The target was the phosphonate C-P lyase system protein PhnG from Actinomycetes.

Target sequence: MDASSASRREWLRVLAMADPSRLSAEWDRWLLKPEVEAVRGPETGLVMVRGRIGAGGDRFNMGEATVSRATLRLRHPALAAELVGEAHVLGSDTRHAWLAAVFDGLLSDDGQRADVLRTVVEPLRAEQEQRDARRRGEASGTRVDFFTMARETS

Starting binder: MRYFYVAFRSGPLVIVFILDEDGDYVSVIIDDVPPDQKYVTVKLPDGREATVEIEDEDDFFPR

Predicted starting complex, target first:
């Protein structure tokens, strides 16, 4: 496999932060439709998250968030072997996790990787970078991608 | 701005979600974390650092 861990780290991040409707559209257009078997999930779990309050840094607050995950096996005669894809996405959108996992699986295949990078991952990365740059210009340069419903503990 | 975070393992990777109170998040993925390492350090969007305990993702999901 030619994918380095640095490459997979990047496409996992891009897929997790992508607009799920965009992933759905790319999947609908993807000509190679493997048989997909769910090994784990798609499912949503509840996590406790921790954070600091204010500039003091001493105070902690806790929140609750959801994480969705999927682990999928992909089979198709055009693939050299059975592929496994996995994804974790913040939030409760299990379809997003499923879509991200499918593309992660395809990216693990030497025959499919270049096409998925070129047509799916790179355009999404560019859109995310442009959105992040615009947010920095709008909001004194501090806005990036986060959310939860925080609960005050103190 | 308040930030919240959670870290967990996925195979050889550690995934960290860093969230703000406005509902935006980033995913930070760290490679080559030894299996017995219990904490990772990440940079928050405001430049501060957080040391985050690596959790077992199976505790997040009902059986």
């Amino acid at each position: 496999m030619d994918a380095s861990s640095a490459s997979r780290r990047e496409w996992l991040r891009v897929l997790a932060m992508a607009d799920p409707s965009r992933l759905s559209a790319e999947w609908d257009r993807w000509l190679l439709k493997p048989e997909v078997e769910a090994v784990r999930g798609p499912e949503t779990g509840l996590v406790m998250v921790r954070g600091r309050i204010g500039a003091g840094g001493d105070r902690f607050n806790m929140g609750e968030a959801t994480v969705s995950r999927a682990t999928l096996r992909l089979r198709h005669p055009a693939l050299a072997a059975e592929l496994v894809g996995e994804a974790h996405v913040l939030g409760s959108d299990t379809r997003h996790a499923w879509l991200a996992a499918v593309f992660d699986g395809l990216l693990s295949d030497d025959g499919q990787r270049a096409d998925v990078l070129r047509t799916v991952v790179e355009p999404l990365r560019a859109e995310q970078e442009q959105r992040d740059a615009r947010r920095r210009g709008e909001a004194s340069g501090t806005r990036v991608d986060f959310f939860t419903m925080a609960r005050e503990t103190s | 701005m308040r930030y919240f975070y959670v870290a967990f393992r996925s195979g050889p990777l550690v995934i960290v979600f860093i969230l703000d109170e406005d509902g935006d998040y980033v995913s930070v993925i760290i490679d080559d974390v030894p299996p017995d390492q219990k904490y990772v350090t990440v940079k928050l969007p405001d430049g501060r650092e957080a040391t985050v305990e690596i959790e077992d993702e199976d505790d997040f999901f009902p059986r």

All structures and binding effects here were computed rather than measured, and may be mistaken.

## Binder Phe60 to Tyr

The first mutant swapped Phe60 to Tyr in a binder loop, where Phe60 lay against target Val47 and made a backbone hydrogen bond with target Leu46. Our model suggested that the swap hindered recognition, so the starting binder remained the working design. Tyrosine still met Val47, but the bond was lost and the binder moved, perhaps to accommodate the hydroxyl.

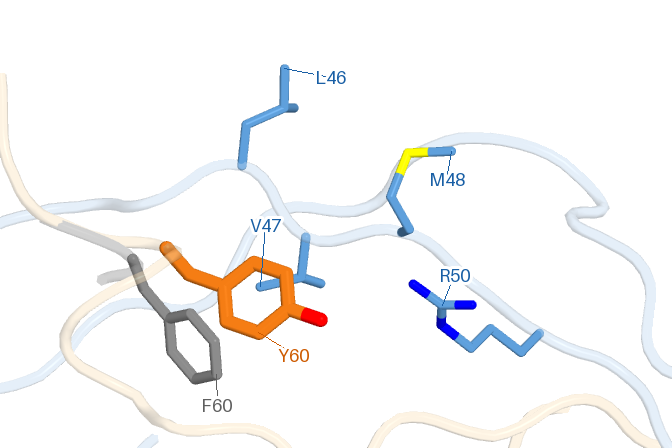
Binder Phe60 to Tyr near target Leu46 and Val47, with the old side chain gray, the new one orange and target residues blue. Here and below, any dashes link polar atoms that lie close in one sampled model; some don't hold up in repeat predictions, and the text doesn't count them.

## Binder Ser27 to Val

Ser27 to Val replaced a residue on the binder's third strand that only grazed Arg13 and Met17 on a target helix. With this swap, the binder was predicted to bind more strongly, and it became the working design. Valine settled against both residues, probably because its methyl groups suited methionine and the hydrocarbon stem of arginine.

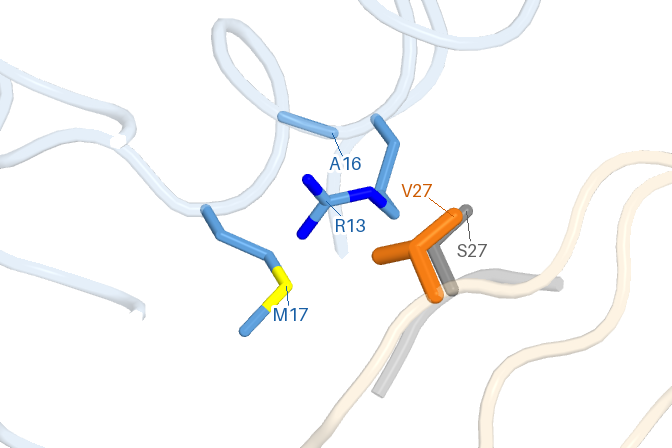
Binder Ser27 to Val with target Arg13, Ala16 and Met17.

## Binder Tyr5 to Asp and Phe17 to Met

This mutant combined Tyr5 to Asp on the first strand with Phe17 to Met on the second. Tyr5 had touched target Arg50 and Gly51 and hydrogen-bonded to the Arg50 backbone and Arg59, while Phe17 had covered target Val67, His88, Val89 and Leu90. The model said the pair greatly weakened the interface, and it was dropped. The binder shifted, with Asp5 trading the tyrosine's contacts for a salt bridge to target Arg52 and Met17 keeping the same neighbors. Losing either ring could have been responsible.

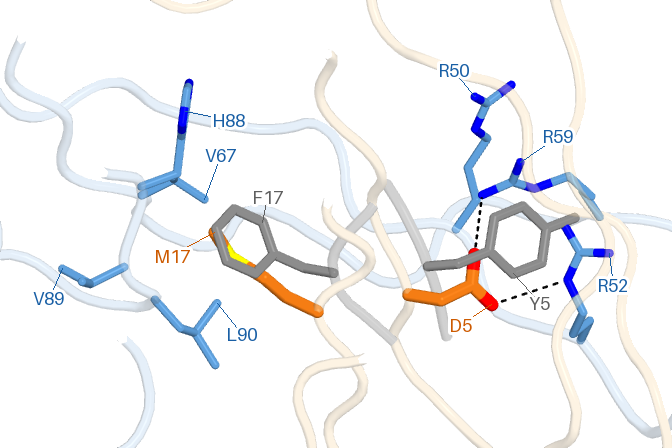
Binder Tyr5 to Asp and Phe17 to Met with target Arg50, Arg52, Val67 and His88.

## Binder Tyr5 to Leu

Tyr5 to Leu alone changed the residue beside target Arg50, Gly51 and Arg59. Our model suggested that recognition was essentially unaffected, and Tyr5 stayed. Leucine only skimmed target Val49 and Arg50, and the repositioned binder lost contacts from its Arg2 to target Ile53 and its Phe4 to target Arg50. The tyrosine's interactions therefore seemed dispensable.

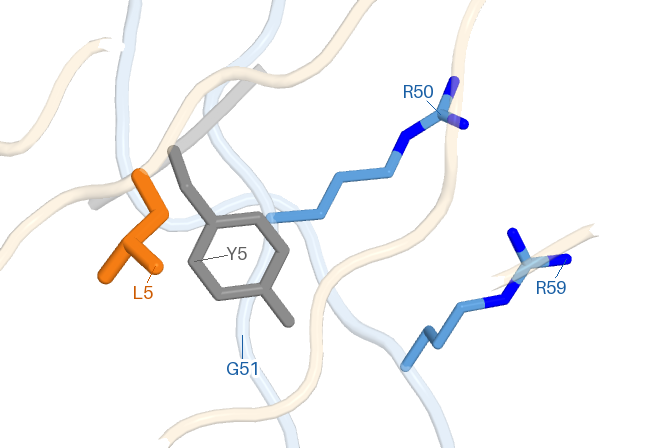
Binder Tyr5 to Leu with target Arg50, Gly51 and Arg59.

## Binder Phe4 to Tyr and Asp58 to Asn

Phe4 to Tyr came with Asp58 to Asn. First-strand Phe4 had rested on target Val49, Arg50 and Phe60, and loop residue Asp58 had formed a salt bridge with target Arg69. The mutant was expected to bind about as strongly and was not adopted. Tyr4 met target Val49, Arg50 and Gly51, Asn58 hardly reached Arg69, and binder Asp31 lost its hydrogen bond to target Ser5. Neither lost polar link appeared essential in this combination.

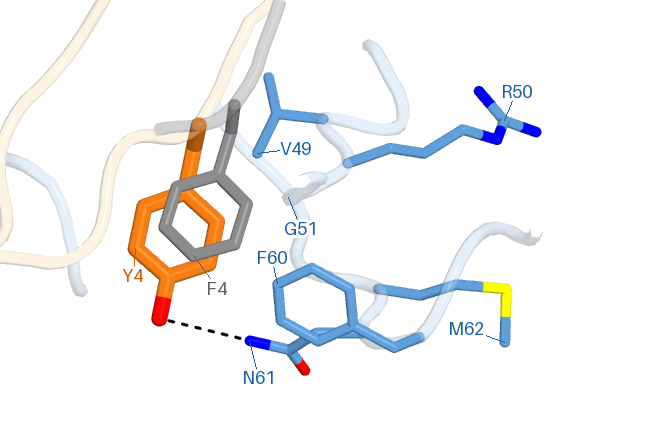
Binder Phe4 to Tyr with target Val49, Arg50, Gly51 and Phe60.

## Binder Tyr5 to His and Asp24 to Thr

Tyr5 to His, beside target Arg50, Gly51 and Arg59, was paired with Asp24 to Thr, at a third-strand salt bridge to target Arg135. The model said these swaps weakened the interface, and neither was kept. In a shifted pose, His5 retained only the Arg50 interactions and Thr24 hydrogen-bonded to Arg135. Since position 5 had tolerated leucine, the lost charge pair was a plausible cause, though it was not tested alone.

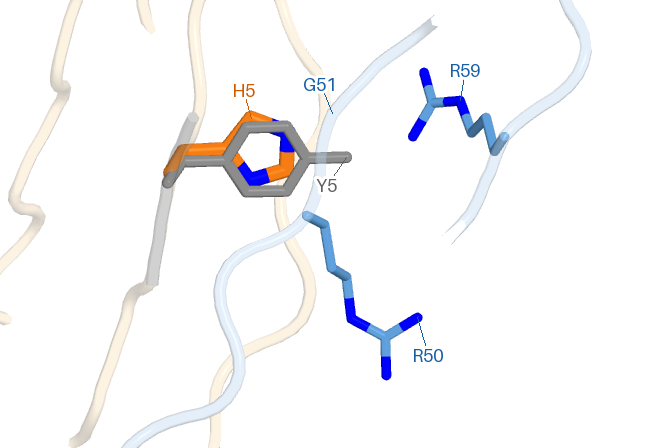
Binder Tyr5 to His with target Arg50, Gly51 and Arg59.

## Binder Phe17 to Leu

Phe17 to Leu replaced the ring lying across target strand residues Val67, His88, Val89 and Leu90. Our model suggested that this severely hindered recognition, so Phe17 stayed. Leucine reached only Val67, and elsewhere binder Arg2 left target Ile53 while binder Phe60 gained packing against target Leu46. The patch under position 17 apparently needed a broad ring as well as hydrophobicity.

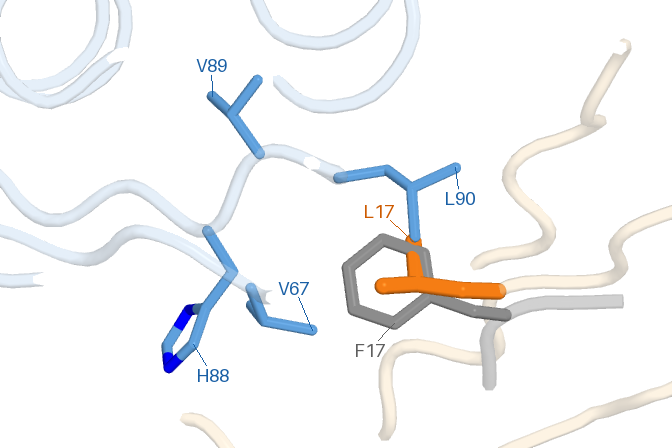
Binder Phe17 to Leu with target Val67, His88, Val89 and Leu90.

## Binder Arg2 to Asn

Arg2 to Asn altered a loop residue that leaned on target Ile53. The binder was predicted to hold the target about as strongly, and the working design was unchanged. Asparagine also touched Ile53, suggesting that this contact needed neither length nor charge.

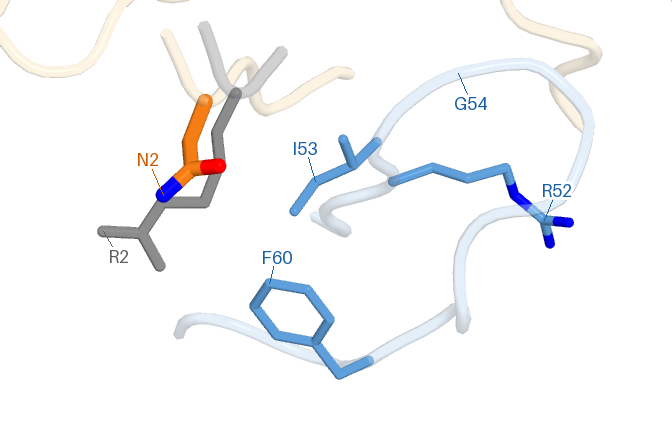
Binder Arg2 to Asn with target Arg52, Ile53 and Gly54.

## Binder Phe60 to Val

Phe60 to Val revisited the loop residue that touched target Val47 and bonded to the Leu46 backbone. The model said the swap weakened the interface, and it was set aside. Valine kept both interactions and added target Gly45. Among other rearrangements, binder Asp58 lost its salt bridge to target Arg69 and binder Tyr25 left target Met17. The backbone bond was evidently not enough, and phenylalanine's shape may have helped seat the loop.

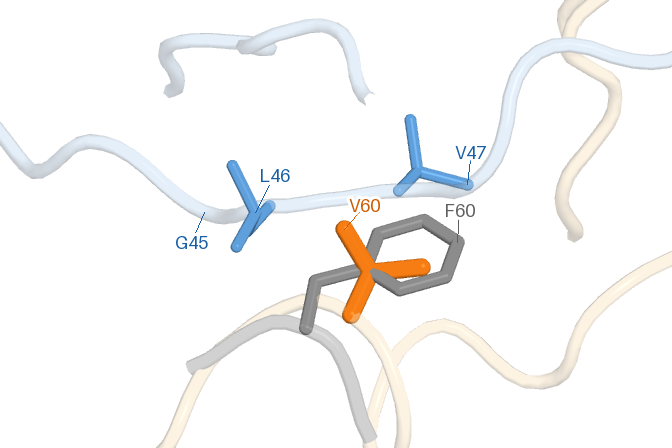
Binder Phe60 to Val with target Gly45, Leu46 and Val47.

## Binder Phe8 to Asp

Phe8 to Asp changed a first-strand residue that sat against target His88. Our model suggested a large loss of recognition, and the mutant was discarded. It could not be placed reliably on the target, leaving no new contacts to interpret. The cost of burying a charge was one possible explanation.

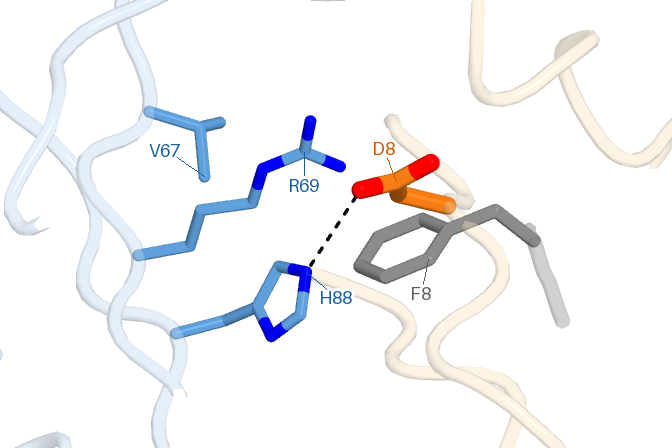
Binder Phe8 to Asp with target Val67, Arg69 and His88.

## Binder Phe60 to Gln and Phe61 to Asn

Phe60 to Gln and Phe61 to Asn replaced adjacent loop rings. Binder Phe60 had engaged target Leu46 and Val47, and Phe61 had covered target Glu43, Thr44, Gly45, Val67 and Arg69. The mutant was predicted to bind less strongly and was not kept. Gln60 merely brushed target Arg40, Asn61 found no lasting partner, and the binder moved, gaining some contacts and losing others. The amides probably could not anchor the loop as the rings had.

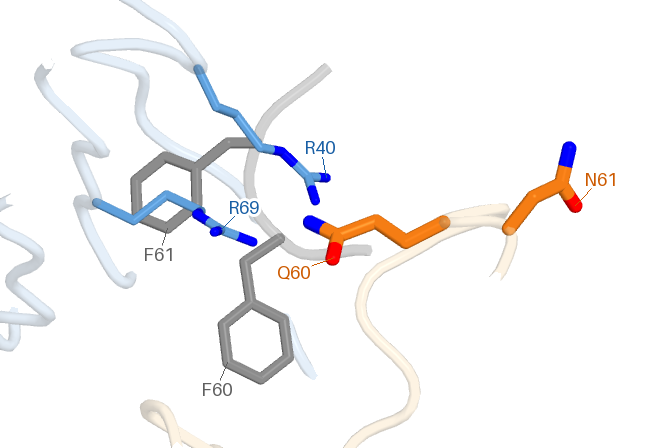
Binder Phe60 to Gln and Phe61 to Asn near target Arg40 and Arg69, with the old binder overlaid on the new pose.

## Binder Val6 to Ile

Val6 to Ile lengthened a first-strand side chain that touched target Val47. The model said this strengthened the interface, and the mutant became the working design. Isoleucine reached target Val47, Val49 and Val67. Its extra carbon likely filled space among these valines while preserving the branched shape that suits a strand.

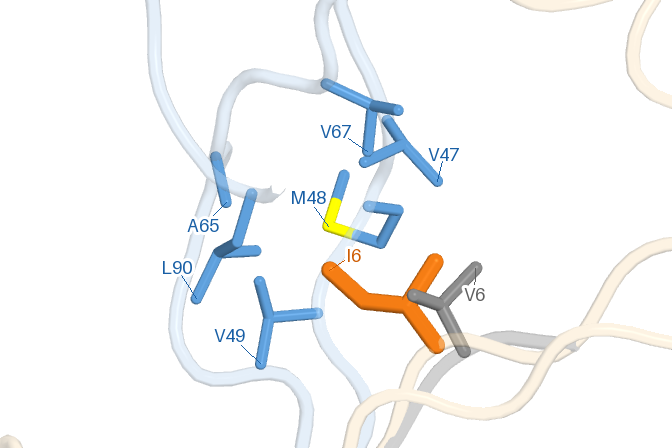
Binder Val6 to Ile with target Val47, Val49 and Val67.

## Binder Ile29 to Val and Phe61 to Tyr

Ile29 to Val was combined with Phe61 to Tyr. Third-strand Ile29 had contacted target helix residues Arg9, Leu12 and Arg13, and Phe61 had covered target Glu43 through Gly45, Val67 and Arg69. Our model suggested little effect on recognition, and neither swap was carried forward. Val29 kept the helix contacts, while Tyr61 moved to target Met48 and made a backbone bond with Leu46. As the binder shifted, new hydrogen bonds from its Ser10 to target Arg8 may have helped offset losses at target Arg50 and Val67.

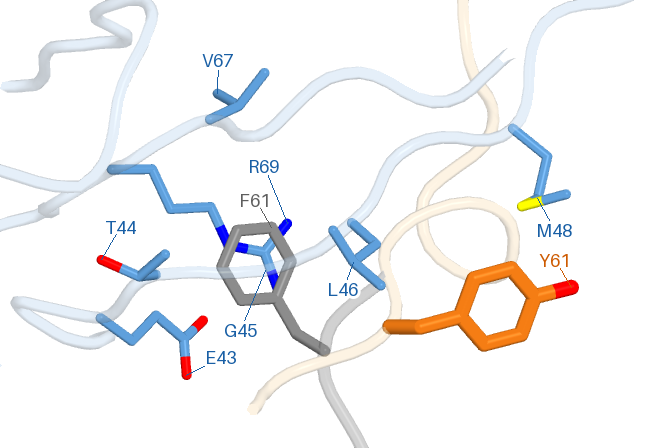
Binder Phe61 to Tyr with target Glu43, Leu46, Met48 and Arg69.

## Binder Ile29 to Thr

Ile29 to Thr changed only the residue facing target Arg9, Leu12 and Arg13. This binder was expected to bind far less strongly, so Ile29 stayed. Threonine held on to Arg9 alone. Because the similarly sized valine had kept the helix contacts, polarity was the likelier problem.

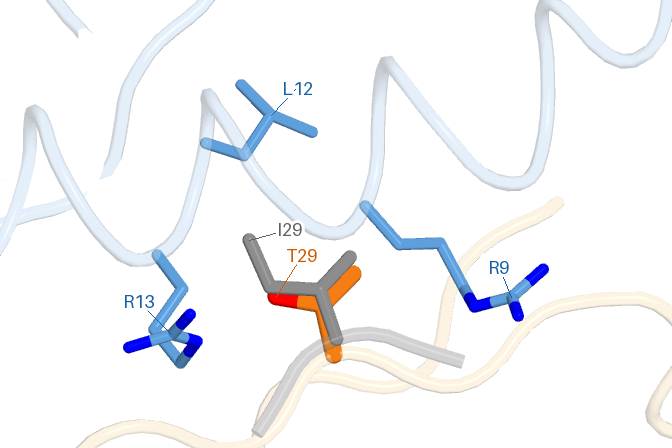
Binder Ile29 to Thr with target Arg9, Leu12 and Arg13.

## Binder Val27 to Glu

Val27 to Glu placed an acid where valine had met target Arg13 and Met17. The model said the interface was much weaker, and Val27 was retained. Glutamate made only glancing contacts, and the displaced binder lost packing from its Ile6 to target Val67 and its Asp24 to target Arg135. Despite the nearby arginine, the site seemed to favor a nonpolar partner.

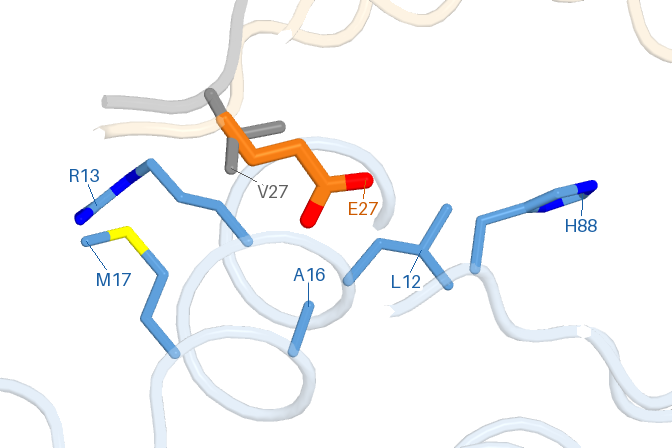
Binder Val27 to Glu with target Leu12, Arg13, Ala16 and Met17.

## Binder Phe8 to Leu and Lys43 to Glu

Phe8 to Leu came with Lys43 to Glu. Phe8 now touched target Val67 and His88, while fourth-strand Lys43 had no consistent target partner. Our model suggested that the pair enhanced recognition, and both entered the working design. Leu8 lay against target Val47 and Val67, and Glu43 stayed off the interface. The binder resettled, bringing its Tyr5 onto target Ile53 and its Val27 onto target Ala16, though hydrogen bonds to target Glu86 and Leu46 were lost. Binder Glu57 also no longer sat near the like-charged Glu86. A better fit for leucine and less repulsion were plausible reasons, but neither swap was tested alone.

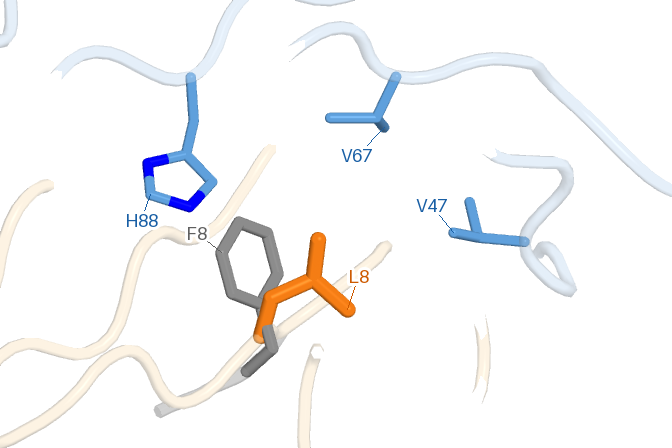
Binder Phe8 to Leu with target Val47, Val67 and His88.

## Binder Ile29 to Lys

Ile29 to Lys returned to the contact with target Arg9, Leu12 and Arg13. The mutant was predicted to bind much less strongly and was dropped. Lysine kept only Leu12 and approached target Arg8, while binder Val27 slipped off target Ala16 and Met17 in the altered pose. Repulsion from the arginine-rich helix probably compounded the lost packing.

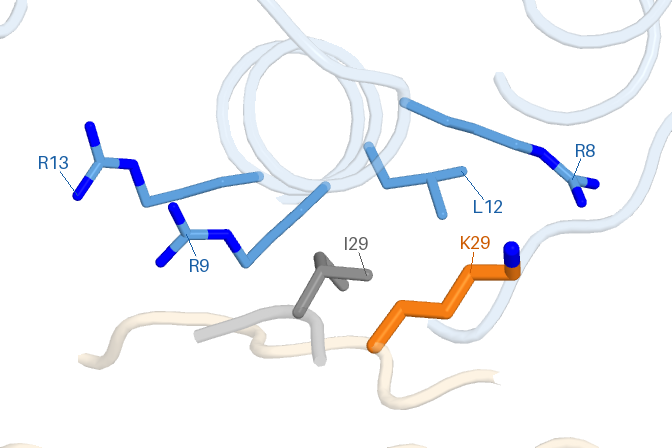
Binder Ile29 to Lys with target Arg8, Arg9, Leu12 and Arg13.

## Binder Ile30 to Lys

Ile30 to Lys changed the next residue along the third strand, which only grazed target Arg9. The model said the interface remained intact, and the working design kept Ile30. Lysine made no persistent target contact. Side chains alternate sides along a strand, so this one likely pointed away from the helix.

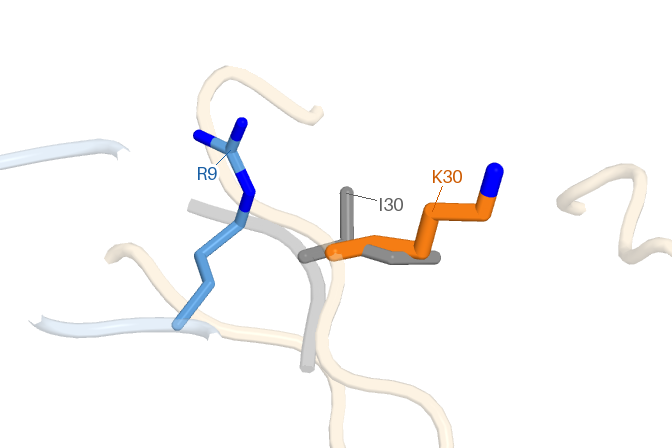
Binder Ile30 to Lys with target Arg9.

## Binder Phe4 to Val and Arg48 to Asn

Phe4 to Val was paired with Arg48 to Asn. Phe4 now rested on target Val49 and Met62, and fifth-strand Arg48 just reached target Ala55. Our model suggested that the swaps hindered recognition, and neither was kept. Val4 touched target Val49, Arg50, Gly51 and Met62, while Asn48 had no stable partner. These contacts did not explain the decline or identify the swap responsible.

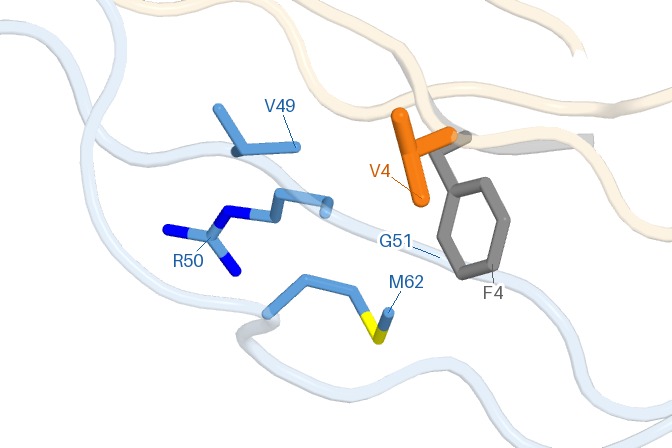
Binder Phe4 to Val with target Val49, Arg50, Gly51 and Met62.

## The best design

The best variant carried Val6 to Ile, Phe8 to Leu, Ser27 to Val and Lys43 to Glu. It was predicted to be far better than the starting binder, with a confidently modelled interface.

Final sequence: MRYFYIALRSGPLVIVFILDEDGDYVVVIIDDVPPDQKYVTVELPDGREATVEIEDEDDFFPR

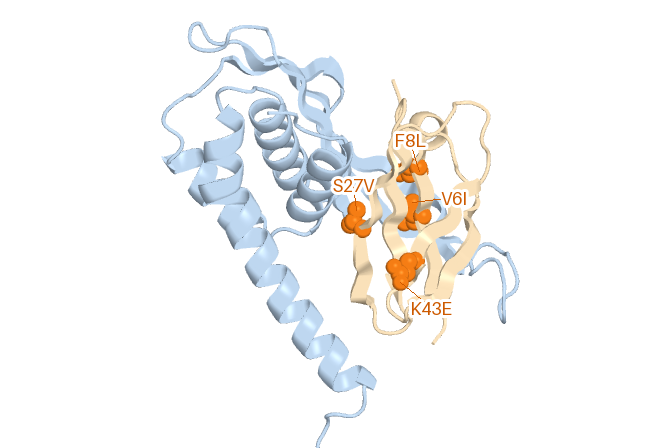
The final complex, with the target pale blue, the binder pale orange and side chains that differ from the start as orange spheres.

## What the predictions favored

Against the target's strands, the predictions favored hydrophobic binder side chains of particular shapes. Ile6 and Leu8 covered the patch around target Val47 and Val67, although Leu8 was only tested alongside Glu43. Phe17 spanned target Val67 and His88 through Leu90. In the binder's loop, Phe60 outperformed tyrosine and valine, and position 61 tolerated another aromatic ring in a paired swap.

Against the target's helix, they favored branched nonpolar residues: valine at binder position 27 and isoleucine, or possibly valine, at 29. Binder acids found partners elsewhere, with Asp24 at target Arg135, Glu53 and Glu55 at Arg50, Glu57 at Arg40 and Arg69, and Asp58 at Arg69, though none of these salt bridges was tested alone. Binder positions 2, 5 and 30 each tolerated a swap.

The changes to avoid, on these predictions, were an acid at binder position 8 or 27, a polar or positive side chain at 29, and loss of the ring at 17.